Engineer: This site on a DUF192 domain-containing protein from Pseudomonadota mixes exposed hydrophobic side chains with arginines, a histidine and open backbone. How does a nanobody satisfy them together?

Target: MRGGRVHFFDGARRVAGLAAQRTETLLERSRGLLGRDPLAAGDGLLITPCNAVHTFGMGYPIDLVYVARDRRVRKIVSGLRPRRLSWCPGAHAVLELAAGAAARLQLNEGLRMEWCDHA

Starting nanobody: QVQLQESGGGLVQAGGSLRLSCAASGSISSIILMGWYRQAPGKEREFVATITGRGTIDYADSVKGRFTISRDNAKNTVYLQMNSLKPEDTAVYYCAVRAVDRSEGDRLGLYWGQGTQVTVSS

Analyst: Structures and outcomes here are all computed, reflecting a model's assessment of each variant's interface rather than measurement. Numbering is sequential along each chain, not by an antibody scheme. Swaps are always in the binder.

Engineer: What about L to N at position 33, in CDR1, where leucine rests against target H54?

Analyst: Predicted affinity increases, and this becomes the working design. N33 has no steady contact, and binder R98 loses its hydrogen bond to target A52's backbone, so the contacts don't explain the gain.

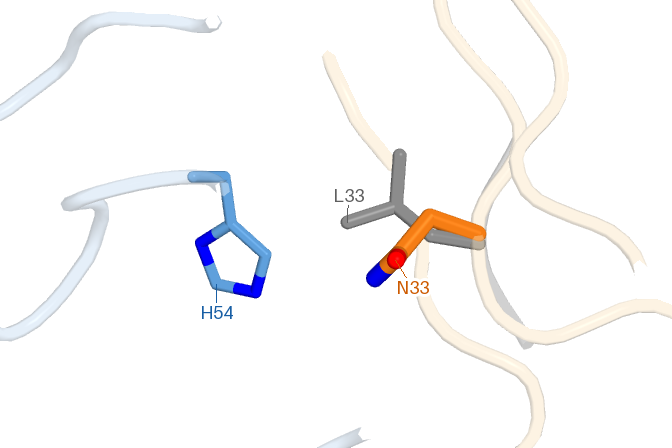
L to N at position 33 near target H54, with old side chains gray, new ones orange and target residues blue. Each close-up shows one of several predicted models, with close polar atoms joined by dashes; the description keeps to bonds found in a majority of the models.

Engineer: Next, in CDR3: D to Q at position 106, L to W at 108, G to F at 109 and L to W at 110?

Analyst: D106 hydrogen-bonds through backbone to target R29, and L108 to target P49 and N51. G109 grazes target N51, while L110 lies against target A52, L85 and W87. The variant is predicted to bind far worse, with no reliable pose. Three added aromatics may crowd the loop.

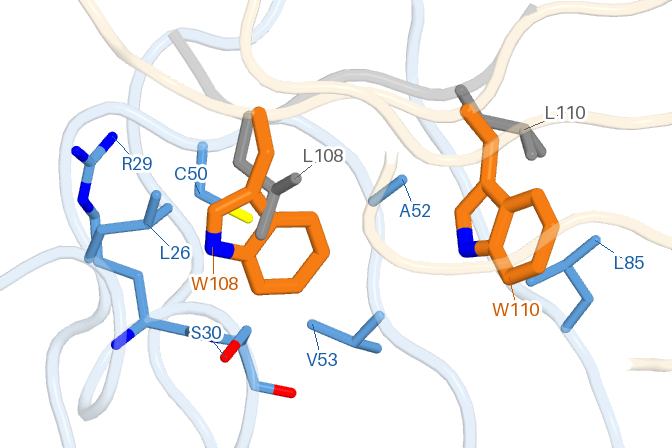
L to W at positions 108 and 110, overlaid on the earlier pose near target R29, C50 and L85.

Engineer: And L to R at position 108 alone? That leucine's side chain meets target R29, S30 and C50.

Analyst: Predicted affinity decreases sharply, and no dependable pose emerges. In this design, which already carries R98, another positive charge near target R29 may be hard to accommodate.

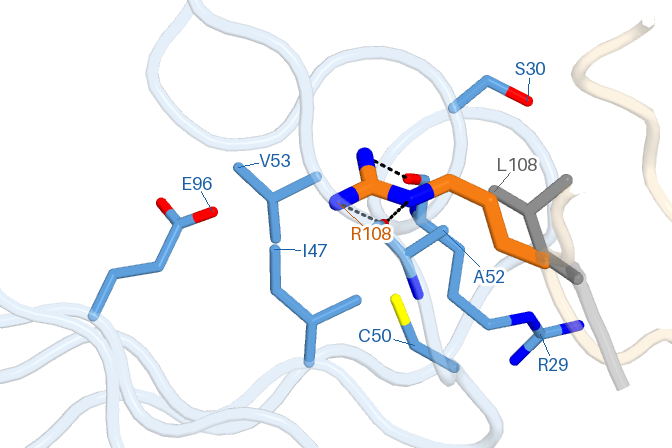
L to R at position 108 near target R29, S30 and C50.

Engineer: What of R to G at position 107 with L to P at 108?

Analyst: R107 covers target P49, C50 and N51 and hydrogen-bonds to A91's backbone, while L108 pairs with the target backbone. The predicted effect is strongly negative, and the pose is uncertain. Glycine removes packing and proline lacks an amide hydrogen, so either could be responsible.

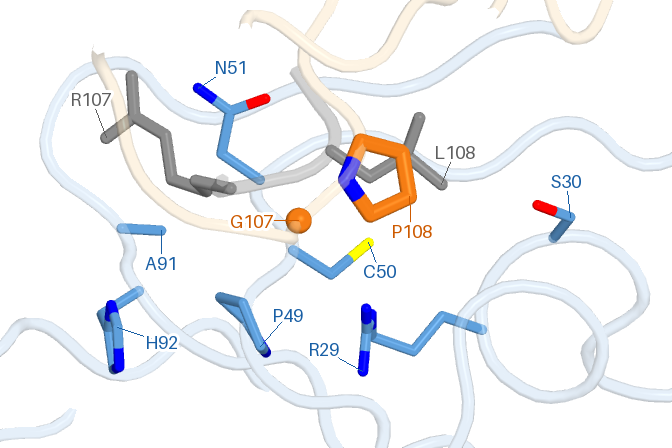
R to G at position 107 and L to P at 108 near target P49, C50 and N51.

Engineer: D to K at position 58, in CDR2, with V to F at 100?

Analyst: D58 forms a salt bridge with target R83, and V100 touches target L26. The pair is computed to be highly unfavorable, leaving no trustworthy pose. Charge repulsion, the bulkier ring or both could be the cause.

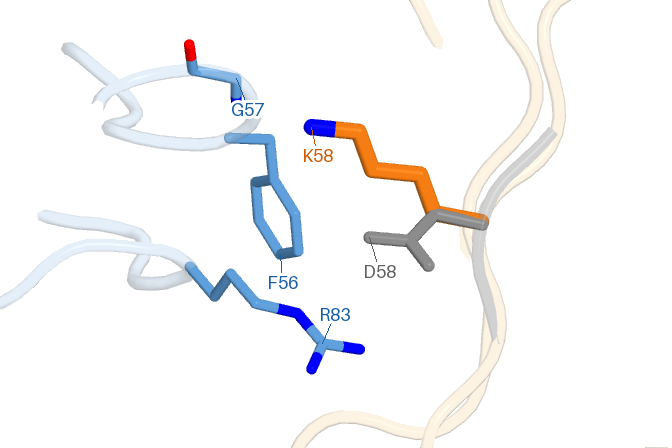
D to K at position 58, overlaid on the earlier pose near target F56 and R83.

Engineer: R to I at position 98, with G to S at 105?

Analyst: R98 lies against target H54 and hydrogen-bonds to it, while G105 skims target P49. Predicted affinity increases greatly, making this the working design. I98 still meets H54, and S105 remains marginal. Binder N33 now reaches H54 and D58 packs against target F56 and R83, although some contacts elsewhere disappear. Removing a charge beside the histidine plausibly helps, but neither swap is isolated.

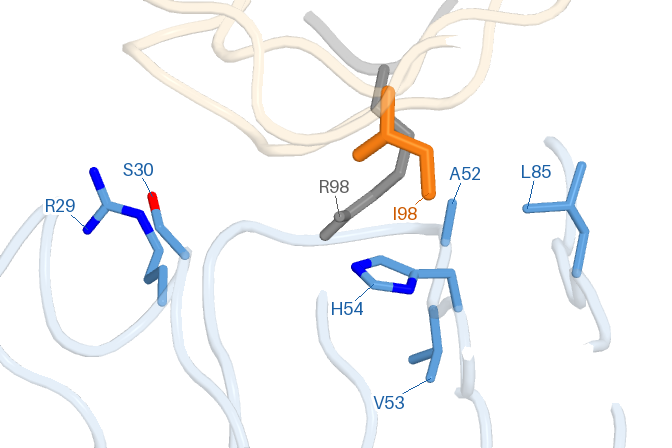
R to I at position 98 near target A52, H54 and L85.

Engineer: Now S to V at position 29, I to L at 98, V to I at 100 and S to G at 105?

Analyst: S29 has no steady partner, and the others touch target H54, L26 and, faintly, P49, respectively. This variant is predicted to bind better, and all four swaps carry forward. L98 adds target A52, I100 keeps L26, V29 brushes L26, and G105 stays peripheral. A closer hydrophobic fit may explain the shared gain.

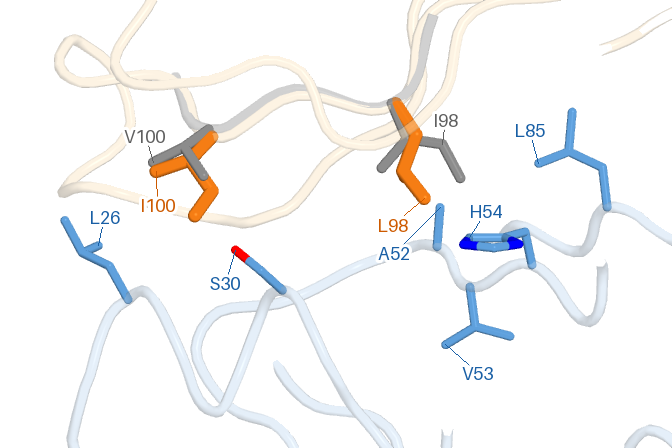
I to L at position 98 and V to I at 100 near target L26, A52 and H54.

Engineer: L to I at position 98, with G to S at 109?

Analyst: L98 contacts target A52 and H54, both residues of one strand, while G109 grazes target N51 and A52. Predicted affinity is about unchanged, so the working design stays. I98 trades A52 for target L85, and S109 remains marginal, suggesting an even exchange.

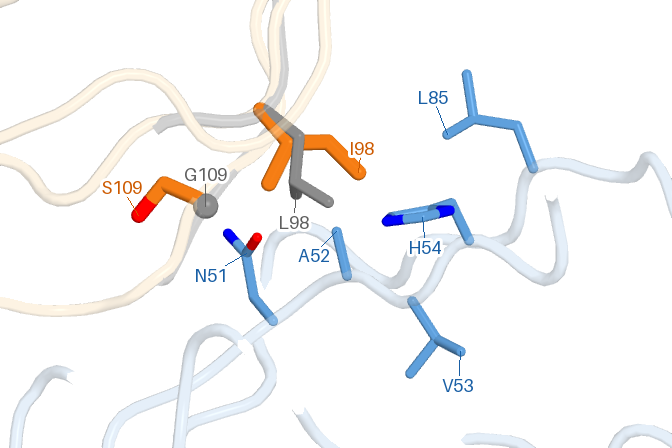
L to I at position 98 and G to S at 109 near target N51, A52 and H54.

Engineer: I to Y at position 32, where isoleucine sits against target S30?

Analyst: The predicted effect is negative. Y32 keeps that contact, so the cause is unclear, though the ring may be too bulky there.

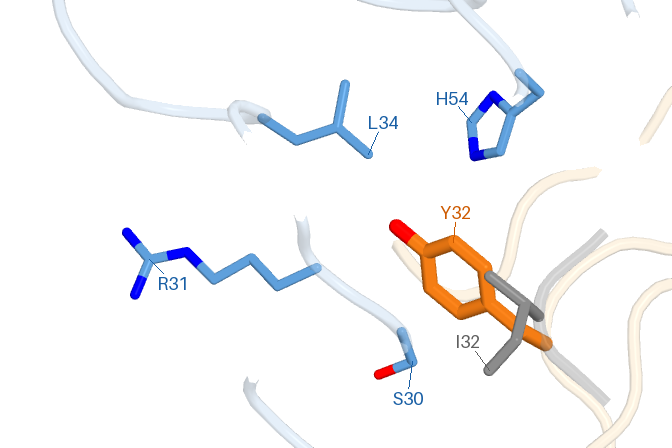
I to Y at position 32 near target S30 and H54.

Engineer: I to D at position 32, with L to R at 108?

Analyst: I32 touches target S30, and L108 meets target C50 while pairing with the backbone of P49 and N51. The pair is computed to be roughly neutral and isn't kept. D32 hydrogen-bonds to target H54. R108 retains the pairing and adds a hydrogen bond to S30's backbone, while binder L110 loses its bond to N51. Arginine's effect seems to depend on context, perhaps because R98 is gone or D32 offsets the charge.

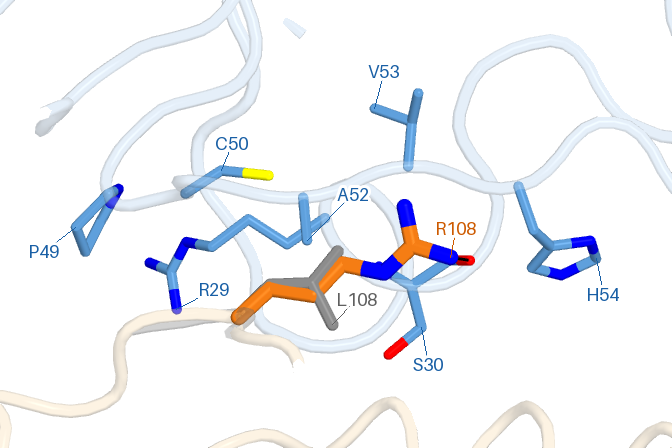
L to R at position 108 near target R29, S30 and C50.

Engineer: N to H at position 33, G to Y at 105, R to V at 107 and L to I at 108?

Analyst: N33 touches target H54, G105 skims target P49, and R107 and L108 engage the target's P49 to N51 loop. Predicted affinity decreases. H33 adds target F56 and L85, Y105 stays peripheral, and I108 keeps the backbone pairing. However, V107 and binder L110 lose a contact and a hydrogen bond to N51, respectively, which may outweigh the additions.

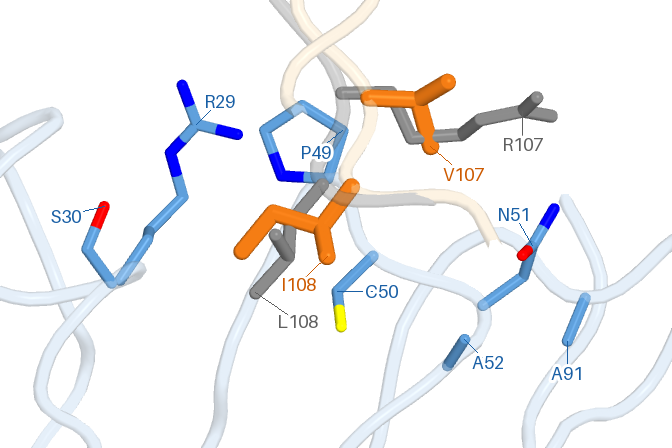
R to V at position 107 and L to I at 108 near target P49, C50 and N51.

Engineer: I to D at position 32 by itself, replacing the isoleucine against target S30?

Analyst: Predicted binding holds level, so I32 stays. D32 keeps S30 and hydrogen-bonds to target H54, a gain perhaps cancelled by the cost of pulling a charge from water.

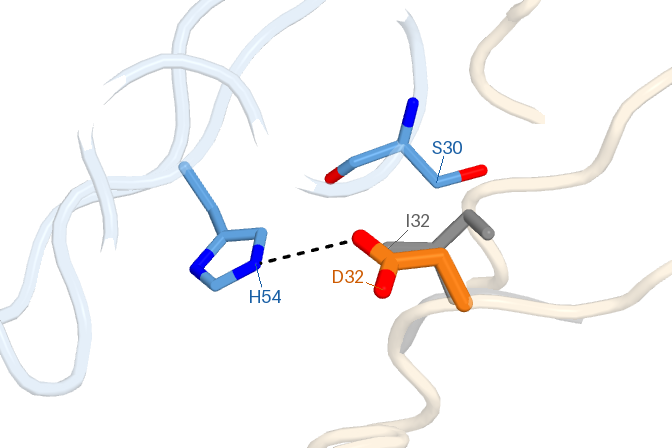
I to D at position 32 near target S30 and H54.

Engineer: D to Y at position 58? The aspartate touches target F56 and salt-bridges to R83.

Analyst: The predicted effect is negligible, and the swap isn't kept. Y58 packs against both and hydrogen-bonds to target G57's backbone. That may compensate for the lost bridge and for binder K64 now sitting near R83's like charge.

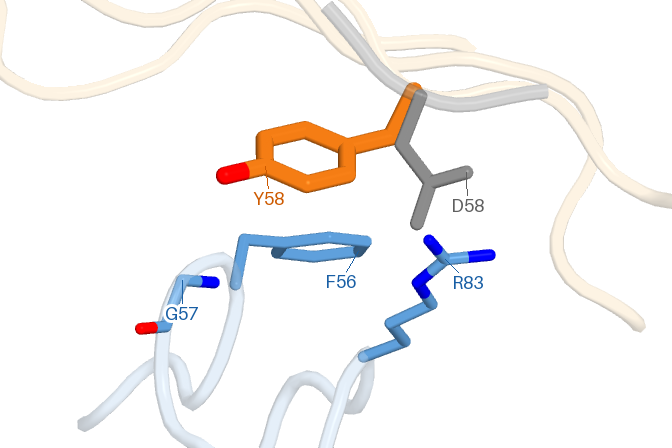
D to Y at position 58 near target F56, G57 and R83.

Engineer: N to D at position 33, T to N at 50, G to A at 105 and L to Q at 110?

Analyst: The originals meet target H54, F56, P49 (faintly) and the L85 and W87 patch, respectively. The set is computed to be very unfavorable. Those contacts persist and D33 hydrogen-bonds to H54, but binder L98 loses target A52. Polar glutamine against a hydrophobic patch is one plausible cause.

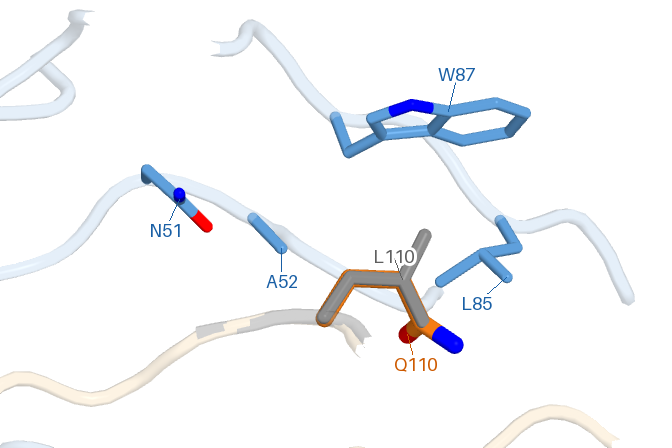
L to Q at position 110 near target L85 and W87.

Engineer: Y to Q at position 59, L to P at 98, D to R at 106 and G to P at 109?

Analyst: Y59 and D106 make backbone hydrogen bonds with target R83 and R29, respectively. L98 touches target A52 and H54, and G109 grazes N51 and A52. The variant is predicted to bind much worse, without a credible pose. Prolines may distort CDR3, and R106 could repel R29.

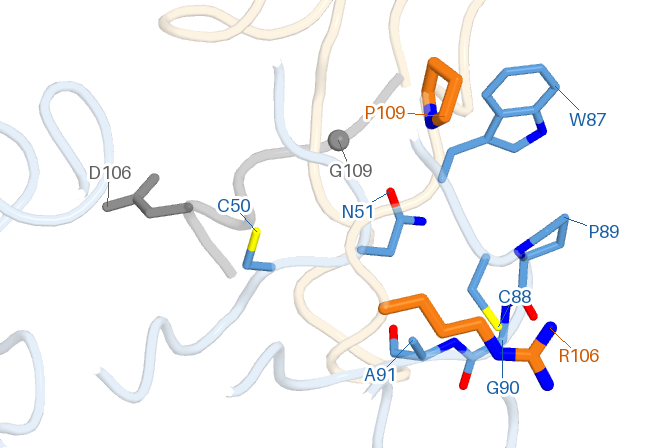
D to R at position 106 and G to P at 109, overlaid on the earlier pose near target C50, N51 and W87.

Engineer: Which design comes out best, and what does this target want?

Analyst: The working design with V29, N33, L98 and I100, whose predicted affinity is far above the start's, with a confidently modelled interface.

Final nanobody: QVQLQESGGGLVQAGGSLRLSCAASGSIVSIINMGWYRQAPGKEREFVATITGRGTIDYADSVKGRFTISRDNAKNTVYLQMNSLKPEDTAVYYCAVLAIDRSEGDRLGLYWGQGTQVTVSS

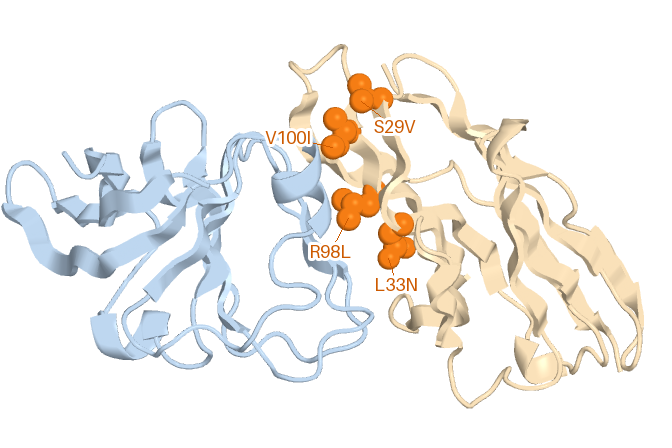
The whole final complex, target pale blue and binder pale orange, with side chains that differ from the start as orange spheres.

Analyst: The predictions favor aliphatic side chains at binder 98 and 100, against target H54 and L26, with asparagine over leucine at 33. They favor keeping R107 and the backbone pairing of binder 108 along target P49 to N51. Binder L110, W112 and Y37 cover target L85 and W87, and F47 meets target F56. Position 58 accepts aspartate or tyrosine beside target R83, and 32 accepts isoleucine or aspartate but disfavors tyrosine. On evidence from combined swaps, they favor avoiding prolines or clustered aromatics in CDR3, a polar residue at 110, and positive charges at 58 or 106.